Scientist: What are we starting from? I have these two sequences.

The target, 2-C-methyl-D-erythritol 2,4-cyclodiphosphate synthase from Atribacterota, possibly just one domain of it: MDKILNGIRVGLGYDIHPFVEGKKLVLGGVTIPYHLGLSGHSDGDVICHALMDSLLGAASLPDIGHWFPDQDERFLGAYSLLLLEEITQKIRGDGWDIVNFDCTLIAEFPQITPFSLEMKQNLSRATGVSIQSIGLKATTNERLGSLGKGEGIACLSVCLILRNS

The starting nanobody: QVQLVESGGGLVQPGGSLRLSCAASGFTLSKFVSSWVRQAPGEGFEWVSSITRDGKILDGDSAKGRFTTSRDDAKNTLYLQMSNLQPEDTGVYYCATDGYDDDGRPKQSWGQGTQVTVSS

Colleague: Everything I say about structures and binding comes from computed predictions, not measurements. Numbering runs sequentially along each chain, without an antibody scheme.

The nanobody sits mostly on target loops. Its framework residues V37, F45 and W47 gather around target P33, with F45 also reaching helical F115 and W47 covering Y34 and H35. Binder V33, S50 and L58 also touch H35, and K56 forms a salt bridge with target E21. In CDR3, D98, Y100 and P106 lie against target F109. Y100 also hydrogen-bonds to target E108 and touches R143, which bonds to the backbone of binder G104. Binder Q108 rests on target Q111.

Scientist: What happens with L58N in CDR2 and P106L in CDR3?

Colleague: That variant is far less likely to bind than the start, by the model. L58 lies against target E21 and H35, and P106 against F109, but the variant has no reliable placement. Asparagine gives up hydrophobic surface, and losing proline may loosen CDR3, though either change could be responsible. The start remains the running best.

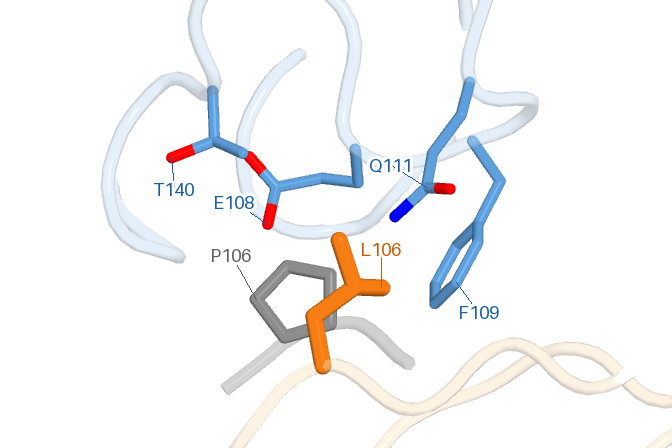
P106L near target E108, F109, Q111 and T140, with the variant laid onto the earlier pose and, as in all close-ups, the old side chain gray, the new one orange and target residues blue. Each close-up shows one of several predicted models, with close polar atoms joined by dashes; the text goes by what most predictions agree on, which may be fewer bonds.

Scientist: And T52Y, in CDR2?

Colleague: It is predicted to improve binding. Threonine makes no lasting contact, whereas tyrosine lies against target H35 and hydrogen-bonds to it. The longer side chain probably bridges a gap, offering histidine both a ring and a polar partner. This becomes the running best.

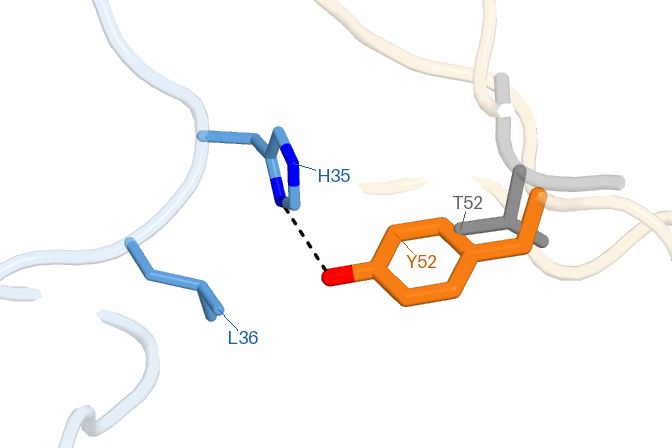
T52Y beside target H35 and L36.

Scientist: What about D98L with Y100R, both in CDR3?

Colleague: Together they are predicted to impair binding severely. Both original residues touch target F109, and Y100 also engages target E108 and R143. Afterwards, no trustworthy pose emerges. Arginine might suit E108, but it removes a ring and brings positive charge near R143. The leucine's share of the damage can't be separated, and neither change is kept.

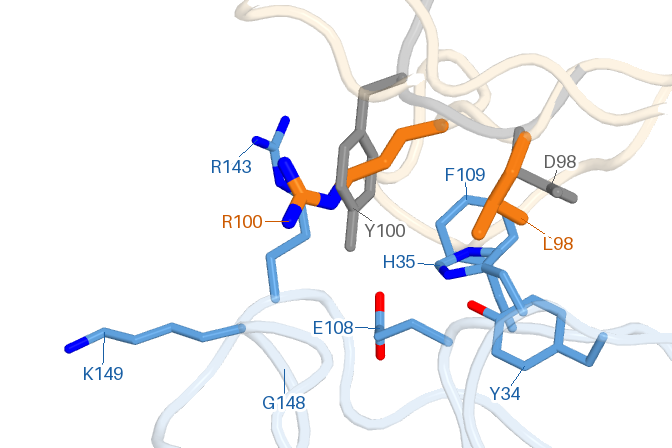
D98L and Y100R laid onto the earlier pose, near target Y34, E108, F109 and R143.

Scientist: How does K107Q, also in CDR3, fare?

Colleague: By the model, it is more likely to bind. Lysine and glutamine both only graze target F109, so the contacts don't explain the gain. The change removes a positive charge at the edge of the interface, and it joins T52Y in the running best.

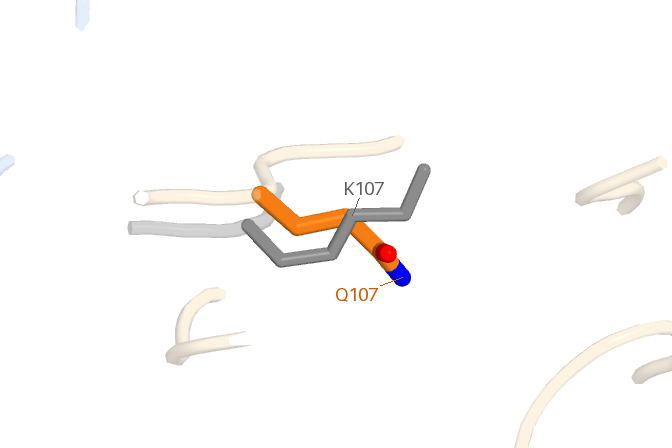
K107Q, with no target residue close enough to draw.

Scientist: And D103R, in the same loop?

Colleague: Predicted binding is essentially unchanged. Neither side chain holds a contact with the target, which may be why even a charge reversal matters so little. The running best keeps D103.

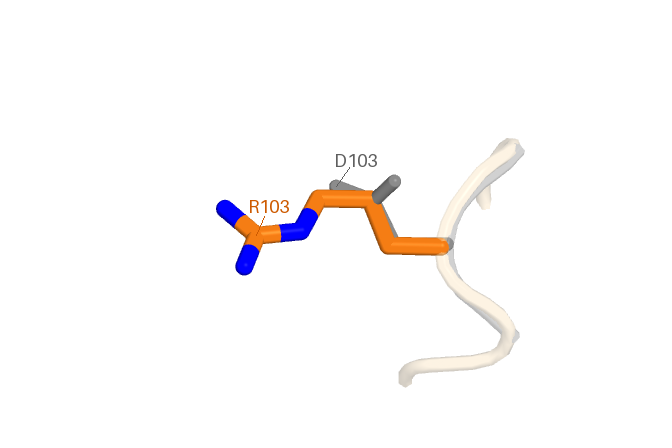
D103R, with no target residue within drawing range.

Scientist: Suppose we return to position 107 with Q107Y?

Colleague: That is predicted to impair binding. Like glutamine, tyrosine merely brushes target F109, so the added ring finds no real partner. The contacts leave the decline unexplained, but glutamine fares better than either lysine or tyrosine, and it stays.

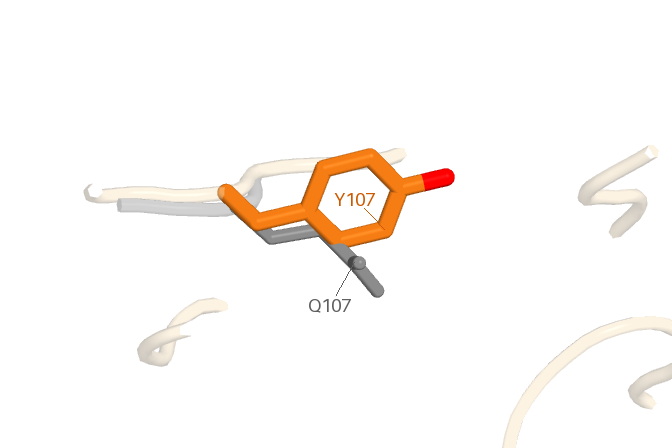
Q107Y, with no target residue near enough to show.

Scientist: What does G99S do in CDR3?

Colleague: It makes the design less likely to bind, by the model. Position 99 hardly meets target F109 either way, but its neighbors' contacts shift. Binder D98 gains a hydrogen bond to target Y34, and P106 reaches target E108 and T140, while Y100 loses its hydrogen bond to E108. Glycine may permit a loop shape that positions Y100 well, and the new contacts apparently don't compensate. G99 stays.

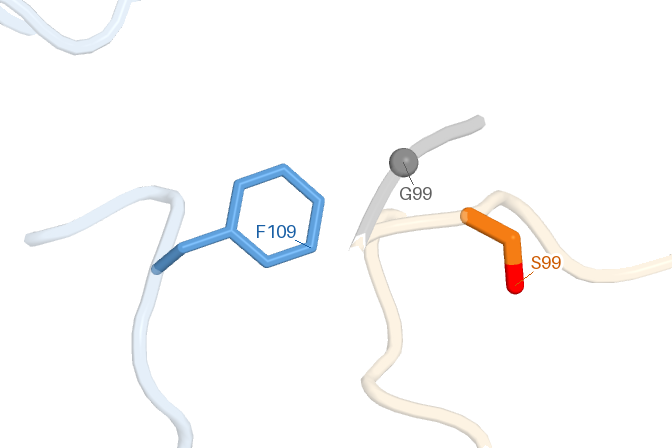
G99S beside target F109.

Scientist: Over in CDR1, what about V33T?

Colleague: The prediction is that it impairs binding. Valine rests against target H35, while threonine scarcely reaches it, and binder Y52 loses its hydrogen bond to that histidine. The two side chains have similar shapes, so swapping a methyl for a hydroxyl seems enough to disturb the arrangement. Valine is retained.

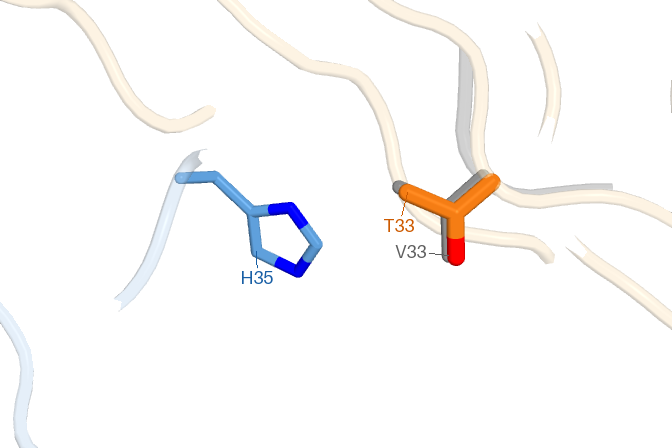
V33T beside target H35.

Scientist: And V33Y?

Colleague: The design becomes much less likely to bind, by the model. Where valine meets target H35, a large ring may simply have no room, and the nanobody no longer settles into a dependable position. The change is dropped.

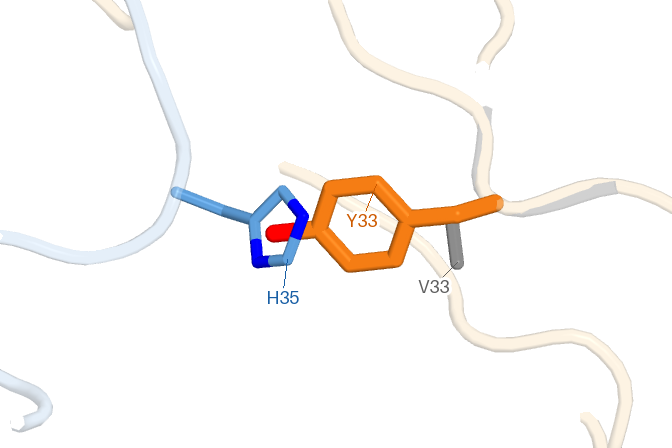
V33Y laid onto the earlier pose, beside target H35.

Scientist: What about V33A?

Colleague: It is predicted to impair binding sharply, again leaving the pose uncertain. Alanine probably falls short of target H35 or gives nearby binder residues too little support. Taken together, the substitutions suggest that this design needs a medium-sized, nonpolar side chain here, so V33 remains.

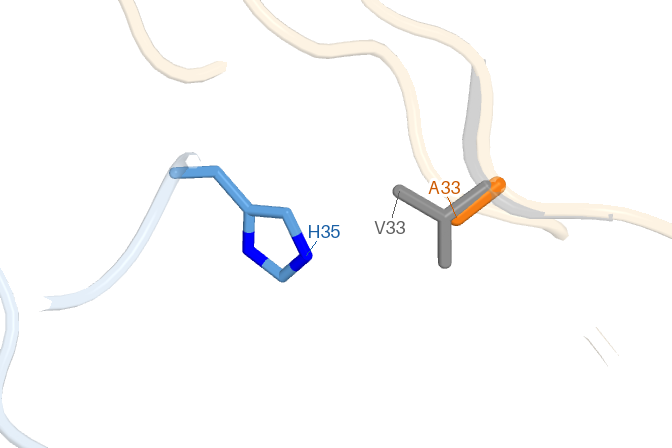
V33A laid onto the earlier pose, next to target H35.

Scientist: Back in CDR3, how do D98Y and Q108E do together?

Colleague: The pair is predicted to improve binding. Binder D98 touches only target F109, whereas Y98 lies against both Y34 and F109, linking the two main target loops. By now binder Q108 contacts target P110 and Q111 and hydrogen-bonds to the Q111 backbone. Glutamate keeps all that and adds F109.

Meanwhile, binder V33 loses its contact with target H35, and Y52 its hydrogen bond there. Broader coverage of the aromatic residues plausibly outweighs those losses, though neither change can take sole credit. Both enter the running best.

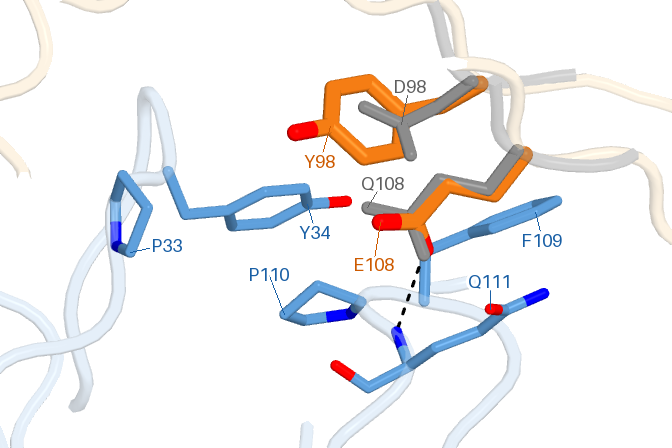
D98Y and Q108E among target P33, Y34, F109, P110 and Q111.

Scientist: From there, what does Y98K give?

Colleague: A variant far less likely to bind, by the model. Tyrosine spans target Y34 and F109, but with lysine no convincing pose is found. A flexible, positively charged chain is probably a poor partner for that pair of rings in this arrangement. Y98 stays.

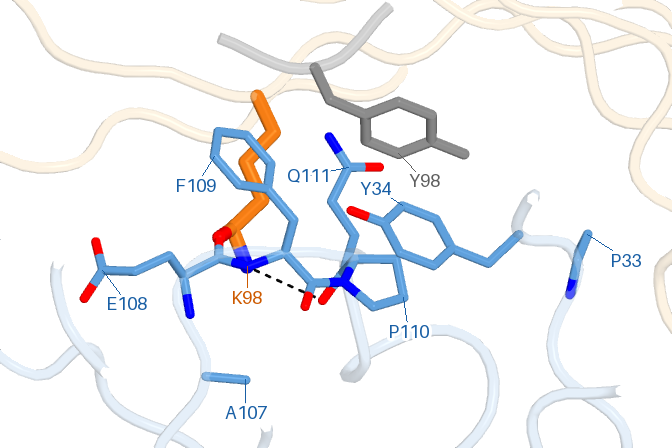
Y98K with target residues including P33, Y34, F109 and P110.

Scientist: And Y98A?

Colleague: That is predicted to impair binding heavily, and the nanobody's placement becomes unclear. A methyl group presumably can't cover target Y34 and F109. Since alanine brings no charge, lysine's charge is unlikely to be the whole problem at this position. The running best is unchanged.

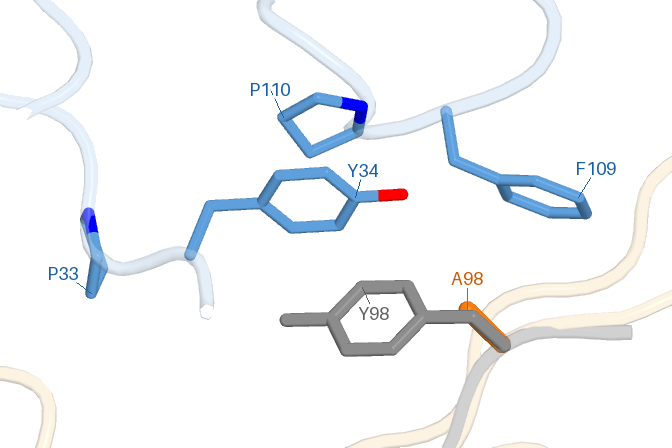
Y98A laid onto the earlier pose, near target P33, Y34, F109 and P110.

Scientist: What about S50R in CDR2?

Colleague: By the model, it is much less likely to bind. Serine sits against target H35, and the arginine variant has no well-defined pose. With binder W47, Y52 and L58 also around that histidine, a long, charged side chain probably crowds the site. S50 is kept.

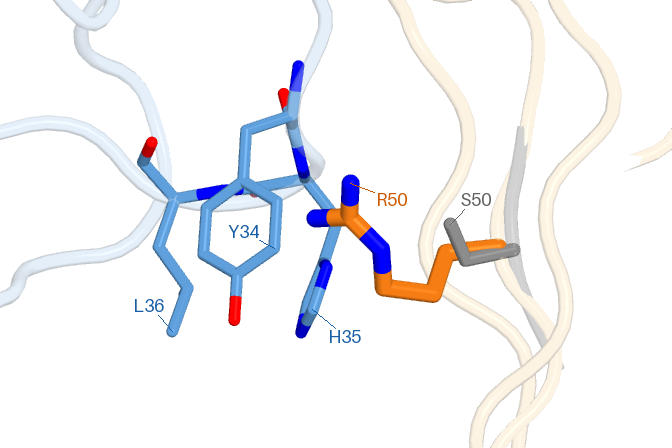
S50R laid onto the earlier pose, near target Y34, H35 and L36.

Scientist: And Y98H?

Colleague: It is predicted to impair binding greatly. Histidine still meets target Y34 but loses F109, suggesting that a smaller, more polar ring can't bridge them. Even the earlier aspartate touches F109, which fits the idea that this contact matters. Tyrosine stays.

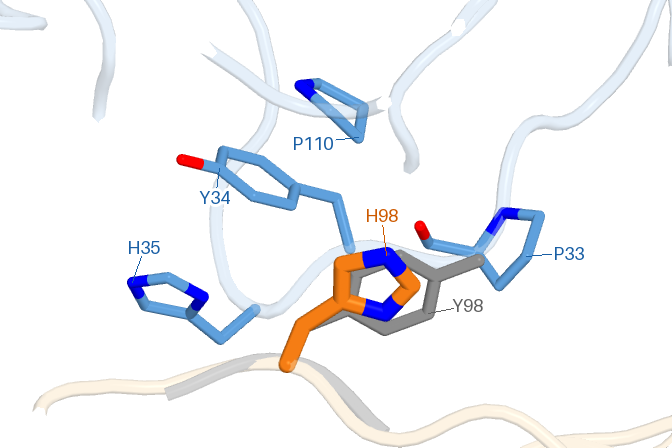
Y98H near target P33, Y34, H35 and P110, with the old binder laid onto the new pose.

Scientist: Which design is best overall?

Colleague: The one carrying T52Y, D98Y, K107Q and Q108E. By the model, it is far more likely to bind than the start, and its interface is predicted with confidence. Binder Y52 still lies against target H35 but now hydrogen-bonds to E21, and framework W110 also touches target P33.

Its sequence is: QVQLVESGGGLVQPGGSLRLSCAASGFTLSKFVSSWVRQAPGEGFEWVSSIYRDGKILDGDSAKGRFTTSRDDAKNTLYLQMSNLQPEDTGVYYCATYGYDDDGRPQESWGQGTQVTVSS

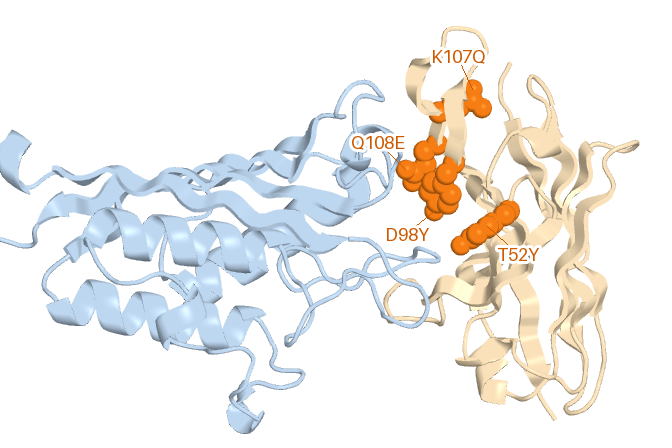
The whole final complex, with the target pale blue, the binder pale orange and side chains that differ from the start as orange spheres.

Scientist: So what does this target want from a binder?

Colleague: The predictions favor covering both its P33 to H35 loop and its E108 to Q111 loop. Hydrophobic binder residues V37, F45, W47 and W110 surround target P33, although none was varied. Around target H35, the favored set is a small S50, an aromatic Y52 and a nonpolar L58, with K56 pairing with target E21. Valine is preferred at binder position 33, though it was compared before its direct contact disappeared.

In CDR3, the predictions favor tyrosine at 98 to span target Y34 and F109, glycine at 99 and glutamine at 107. Binder Y100, P106 and E108 complete the cover on F109, with Y100 bonding to target E108 and binder E108 to the Q111 backbone. The evidence for those residues, and for L58, comes from paired changes.

The predictions argue against bulk at binder positions 33 and 50, alanine or threonine at 33, and lysine, alanine or histidine at 98. They also disfavor the pairs L58N with P106L and D98L with Y100R, and trading away Y100's hydrogen bond for extra contacts nearby.